Side-chain replacements in a nanobody designed against the putative O-methyltransferase YrrM

The starting design was a 118-residue nanobody that sat mainly with its CDR2 against a helical surface of YrrM, a putative O-methyltransferase from Bacteroidota. All structures and changes in binding described here were computed, and none was checked by experiment. Residues are numbered sequentially along each chain, without an antibody numbering scheme.

Target sequence: MPRLLKAVQLETLKRGFTMPSDLQVGSLLRTLVASRPGGRFLELGTGLGLSLSWITEGMDPAASVISIENEQDYASFATELFADNEGVTILYTDGGRWLEQYTGPPFDLIFADTWPGKYNHLNEALALVKPGGFYVIDDMLPQPNWPEGHAERAKNLLHTLTSHDQFYVTNLAWSTGVVIAVKQSTAGFKSPWSSSGRDETE

Starting nanobody: EVQLQESGGGLVQAGGSLRLSCAASGSISSTDVMGWYRQAPGKQREVVAVITYRGSPLYVDSVKGRFTISRDNAKNTVYLQMNSLKPEDTAVYYCNVFNLRTLEIEEWGKGTLVTVSS

Binder residues Val33, Val50, Thr52 and Leu58 gathered around target Phe77, with Leu58 also reaching target Asp73 and Tyr74. Binder Thr52, Arg54 and Ser56 met target Glu80, Ser56 through a hydrogen bond, while Leu100 of CDR3 rested on target Leu81. Salt bridges joined binder Arg54 to target Asp84 and framework Lys64 to target Asp73. Each candidate was made from the running best and compared with it, and its replacements were kept only if it did better.

The CDR3 replacement R101N lowered computed binding. Arg101 had only grazed target Ser53, yet with asparagine the nanobody could not be placed reliably. So faint a contact did not explain the loss.

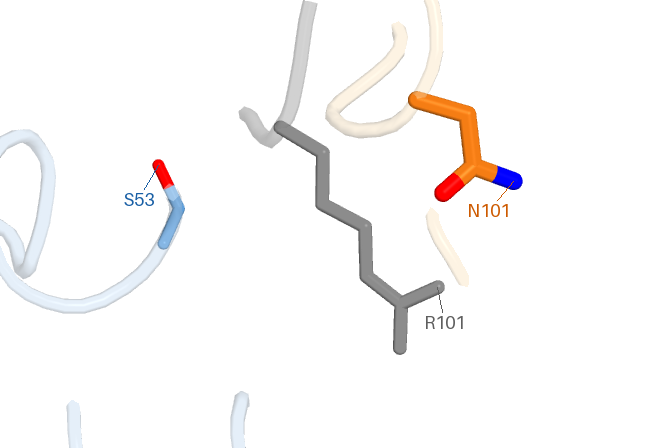
R101N near target Ser53, laid onto the earlier pose, with the old side chain gray, the new one orange and target residues blue. Each close-up shows one of several predicted models, with close polar atoms joined by dashes; only those that persist from model to model count as bonds in the text.

Together, T52D and S56T in CDR2 and I105S in CDR3 were computed to be strongly unfavorable, and gave no dependable pose. Thr52 had lain against target Phe77 and Glu80, Ser56 had hydrogen-bonded to Glu80, and Ile105 had made no steady contact. An aspartate beside Glu80 may have been repelled, although its effect was not isolated.

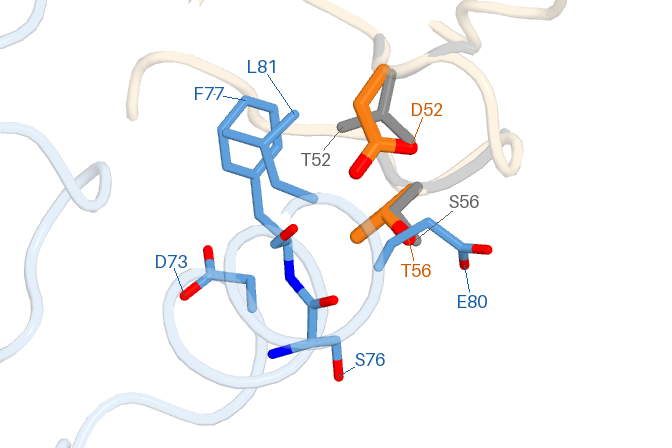
T52D and S56T, laid onto the earlier pose, near target Phe77, Glu80 and Leu81.

Computed binding went up with R54G in CDR2 and L103Q in CDR3, and this candidate became the running best. The pose shifted. Position 54 gave up its salt bridge to target Asp84, and the glycine backbone hydrogen-bonded to target Glu80. Position 103 exchanged a faint contact with target Leu50 for one with target Ser53. Glycine may have let the loop settle against Glu80, but either replacement could have supplied the gain.

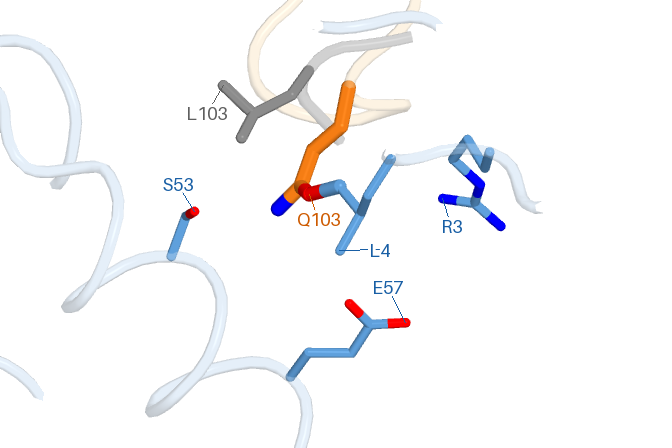
L103Q near target Ser53 and Glu57, with the old binder laid onto the new pose.

On its own, V33I in CDR1 was computed to be favorable and was carried forward. Valine had touched target Phe77, whereas isoleucine reached both Phe77 and Leu81. The additional carbon probably filled space between these hydrophobic side chains while preserving valine's branched shape.

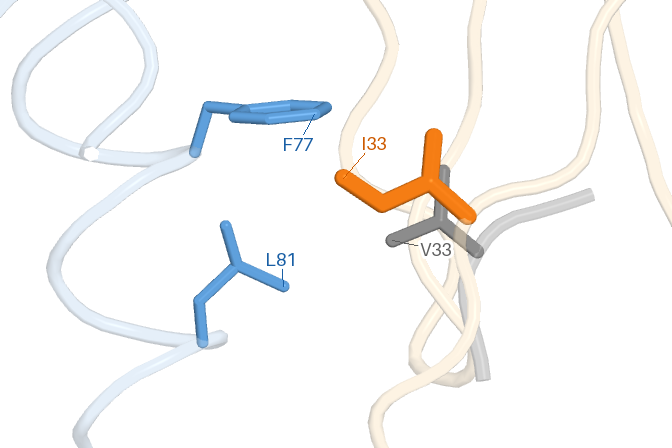
V33I beside target Phe77 and Leu81.

With P57E in CDR2, computed binding went down. Proline and glutamate alike only brushed target Phe77, so the contacts offered no explanation. Added negative charge near a helix bearing Asp73 and Glu80 was one possible cause.

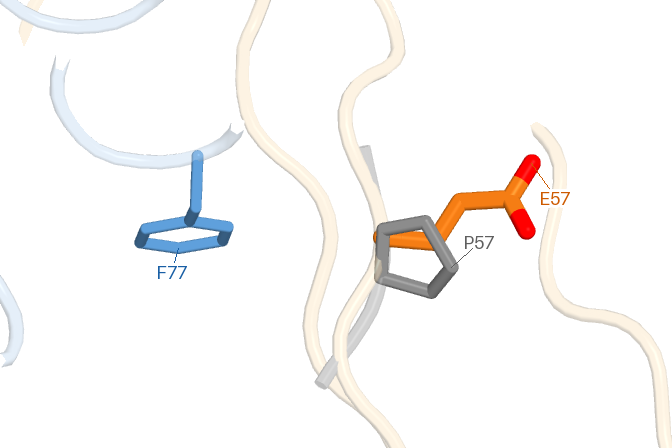
P57E beside target Phe77.

A candidate combining G54S and G55T in CDR2 with F98I in CDR3 showed a large fall in computed binding and could not be positioned with confidence. Gly54 had provided the backbone hydrogen bond to target Glu80, Gly55 had no steady partner, and Phe98 had covered target Leu50. Losing the glycines' conformational freedom or the aromatic ring's surface could each have contributed.

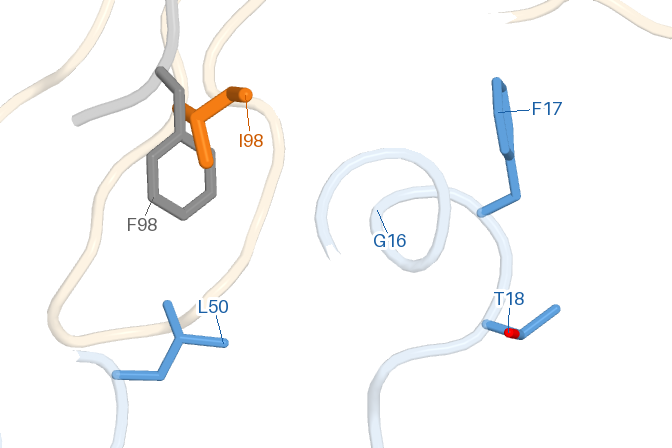
F98I near target Phe17 and Leu50.

Y53A in CDR2 left computed binding about level and was not retained. Both side chains had only marginal contact with target Glu80, although binder Val50 lost a contact with target Leu13. The tyrosine ring apparently contributed little.

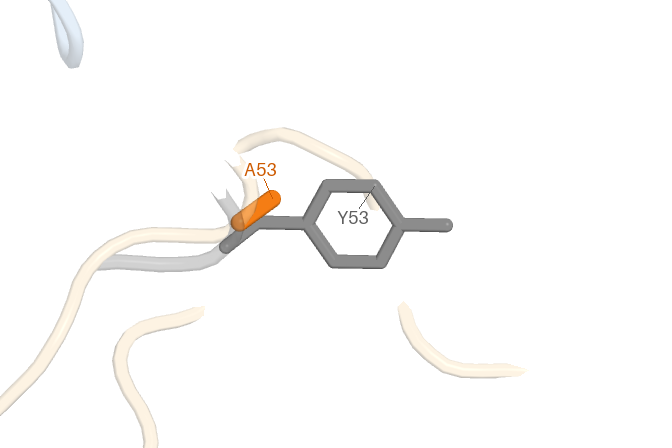
Y53A, with no target residue close enough to be drawn.

The CDR2 replacements T52E, L58G and Y59S drove computed binding sharply down, leaving the pose uncertain. Thr52 had been touching target Phe77 and Leu81 and hydrogen-bonding to Glu80, while Leu58 had spanned target Asp73, Tyr74 and Phe77. Tyr59 had no steady contact. Plausibly, glutamate set like charges together and glycine uncovered the aromatic rings, but these effects could not be separated.

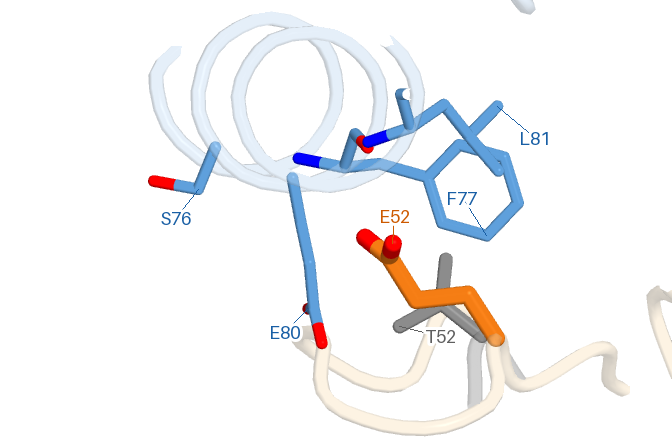
T52E, laid onto the earlier pose, among target Ser76, Phe77, Glu80 and Leu81.

Pairing L58D in CDR2 with N96T in CDR3 was also computed to be very unfavorable, and no reliable complex emerged. Asn96 had no lasting contact with the target. Leu58 seemed the likelier source of the loss, since aspartate would put a charge against target Tyr74 and Phe77 and next to the acidic Asp73.

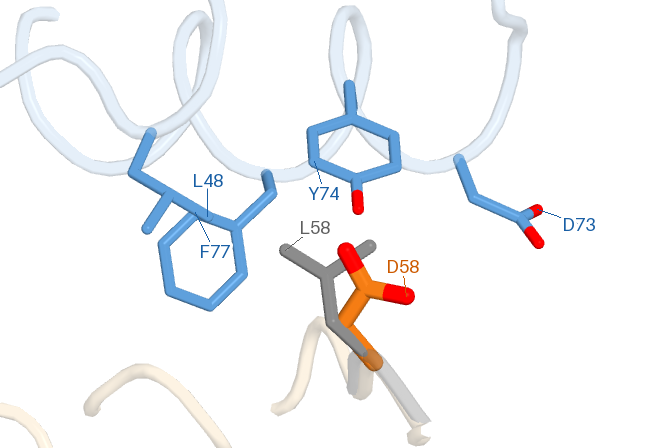
L58D, laid onto the earlier pose, near target Leu48, Asp73, Tyr74 and Phe77.

T31N in CDR1, with S56A and P57A in CDR2, raised computed binding, and all three entered the running best. Ser56 had by then been contacting target Glu80 without its original hydrogen bond, and alanine touched both Glu80 and Phe77, a setting that may suit a small nonpolar group. Positions 31 and 57 still only skimmed target Leu81 and Phe77, respectively. Elsewhere, binder Val50 gained target Phe17, and binder Asp61 formed a backbone hydrogen bond with target Glu11, although this brought like charges close. No single replacement could be credited.

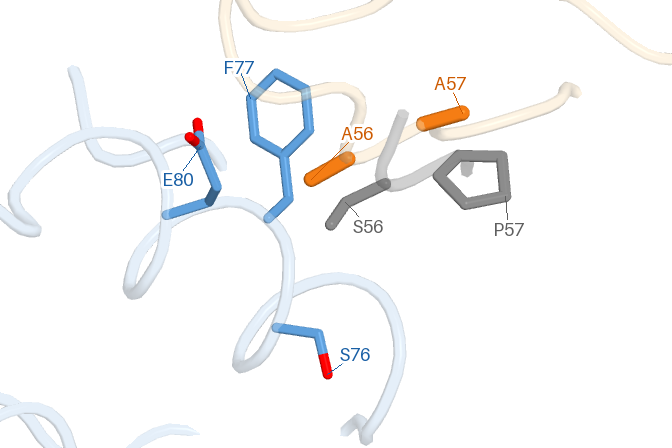
S56A and P57A near target Ser76, Phe77 and Glu80.

Computed binding declined when D32N in CDR1, L58I in CDR2 and L100V in CDR3 were combined. Position 32 stayed clear of the target. Ile58 kept leucine's partners and added target Leu48, while Val100 kept target Leu81 and traded close contact with target Ser53 for a backbone hydrogen bond. Binder Glu46 also met target Lys14, and binder Gln103 hydrogen-bonded to target Ser53. These additions evidently did not compensate, perhaps because the Val50–Phe17 and Asp61–Glu11 contacts between binder and target disappeared.

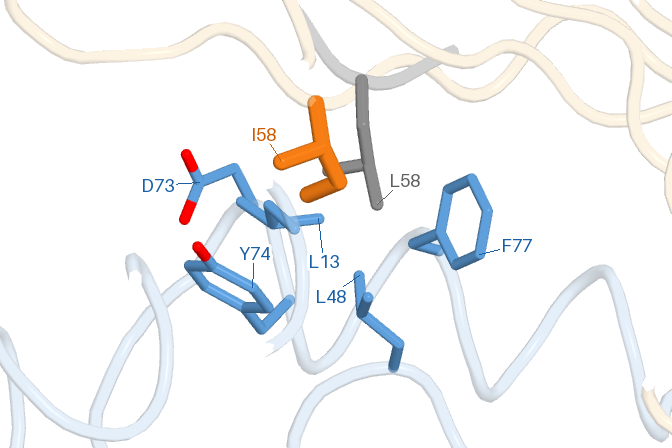
L58I among target Leu13, Leu48, Asp73, Tyr74 and Phe77.

T52F and A56S in CDR2, together with Q103G in CDR3, cut computed binding severely and yielded no trustworthy pose. In the running best, Gln103 now lay against target Leu23, Leu50 and Trp54, hydrogen-bonding to Trp54 and the Leu50 backbone. Glycine could not supply those side-chain interactions. Phenylalanine may also have crowded the site of Thr52 among target Phe77, Glu80 and Leu81, whereas serine merely restored the starting residue beside Phe77 and Glu80.

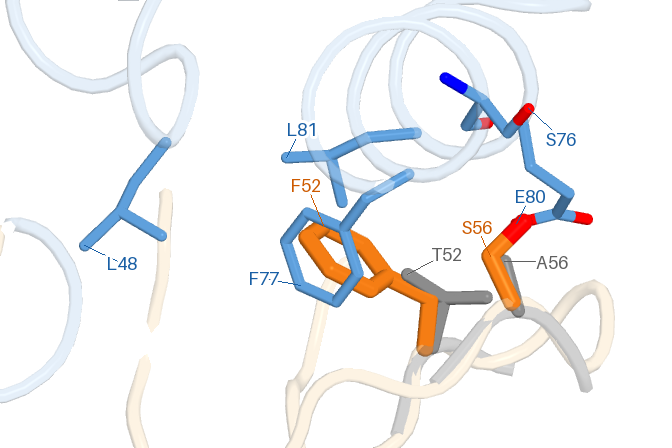
T52F and A56S, laid onto the earlier pose, near target Phe77, Glu80 and Leu81.

For A57K and Y59N in CDR2 with F98V in CDR3, computed binding dropped steeply and the placement was unresolved. Ala57 had been at the fringe of target Phe77, and Tyr59 at that of target Glu11 and Leu13. Phe98 had rested against both Phe17 and Leu50 of the target, making its shortening the most obvious suspect, though an unproven one.

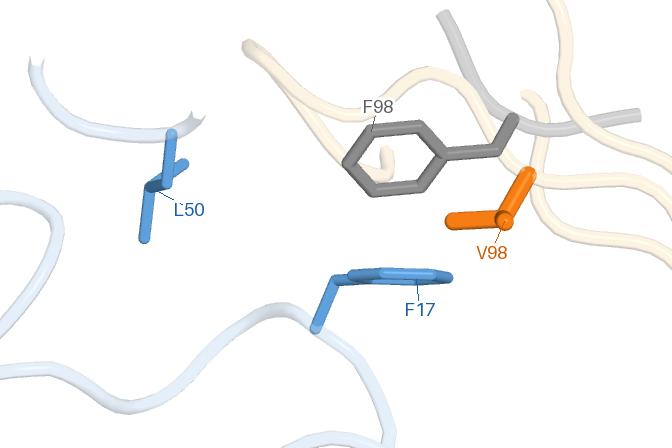
F98V beside target Phe17 and Leu50.

The combination of V50K and G54R in CDR2 with Q103Y in CDR3 was computed to be highly unfavorable, with no convincing pose. Lysine introduced charge where Val50 had nestled among target Leu13, Phe17 and Phe77. Tyrosine probably could not reproduce glutamine's hydrogen bonds to target Leu50 and Trp54. Arginine displaced the glycine bonded to target Glu80, but had been accommodated in the starting design.

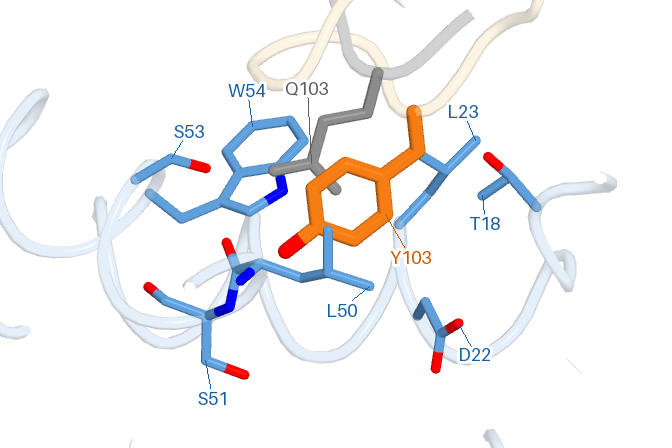
Q103Y near target Leu23, Leu50, Ser53 and Trp54.

Tested alone, L58I reduced computed binding. Isoleucine still touched target Asp73, Tyr74 and Phe77, and binder Tyr37 gained contacts with target Leu13 and Lys14, including a hydrogen bond to the Leu13 backbone. However, binder Val50 again lost target Phe17, and binder Asp61 lost target Glu11. Branching nearer the backbone may have subtly altered how the neighboring surface fitted.

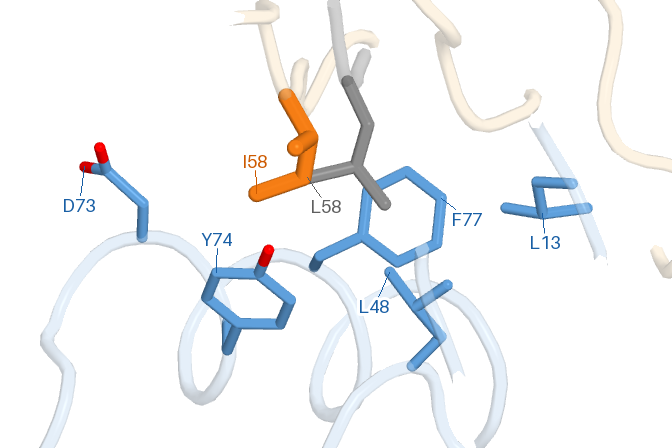
L58I near target Leu48, Asp73, Tyr74 and Phe77.

T52S with G54L, both in CDR2, sent computed binding down. Serine kept target Phe77 and the hydrogen bond to Glu80 but no longer reached Leu81, consistent with the loss of threonine's methyl group. Leu54 leaned on Glu80 without glycine's hydrogen bond. In the shifted pose, the backbones of binder Gly55 and Ala56 bonded to Glu80 instead, and binder Asp61 parted from target Glu11.

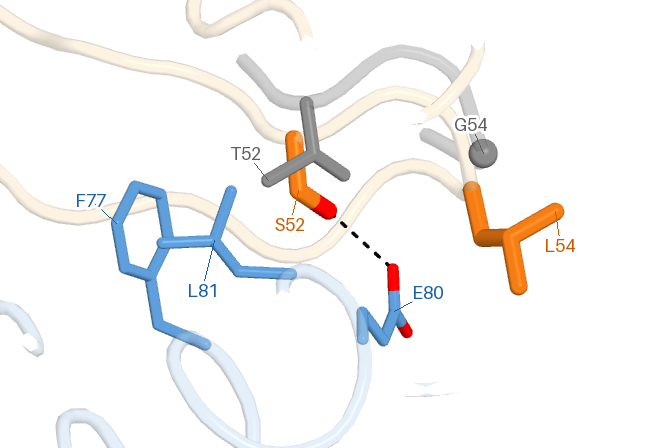
T52S and G54L near target Phe77, Glu80 and Leu81.

By itself, L100V was computed to be unfavorable. Leucine had spanned target Ser53 and Leu81, while valine touched only Leu81. The pose moved, and binder Val50 and Asp61 lost target Phe17 and Glu11, respectively. Leucine's longer reach therefore seemed to help seat the nanobody.

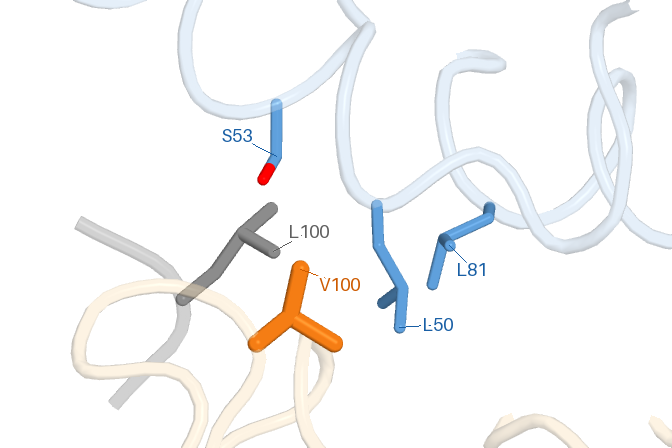
L100V near target Leu50, Ser53 and Leu81.

The best design overall carried T31N, V33I, R54G, S56A, P57A and L103Q. Its computed binding was far above that of the start, and its interface was predicted with confidence.

Final nanobody: EVQLQESGGGLVQAGGSLRLSCAASGSISSNDIMGWYRQAPGKQREVVAVITYGGAALYVDSVKGRFTISRDNAKNTVYLQMNSLKPEDTAVYYCNVFNLRTQEIEEWGKGTLVTVSS

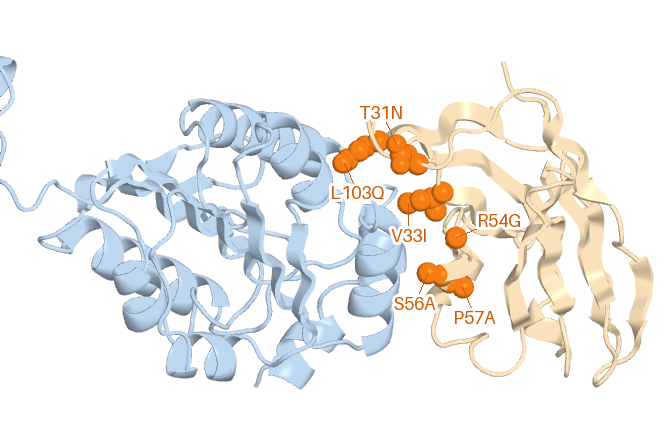
The final complex, with the target pale blue, the binder pale orange and side chains that differ from the start shown as orange spheres.

The predictions favored a binder that covered the target's hydrophobic surface around Leu13, Phe17, Leu50, Tyr74, Phe77 and Leu81 with closely fitted side chains. Single replacements supported isoleucine over valine at binder position 33, leucine over isoleucine at 58 and leucine over valine at 100, and also favored arginine over asparagine at 101 for unclear reasons. Evidence from combined replacements pointed less firmly to a compact hydrophobic residue at 50, an aromatic ring at 98, and threonine, glycine and alanine at 52, 54 and 56, where the loop offered hydrogen bonds to target Glu80. Glutamine at 103 provided polar partners for target Trp54 and the Leu50 backbone. In the framework, Val47 and Val60 covered target Leu13 and Lys14, and Lys64 paired with target Asp73, though none of these was varied. The predictions argued against acidic residues at binder positions 52, 57 and 58, charge at 50, bulk at 52, and shortening the side chains that covered the hydrophobic surface.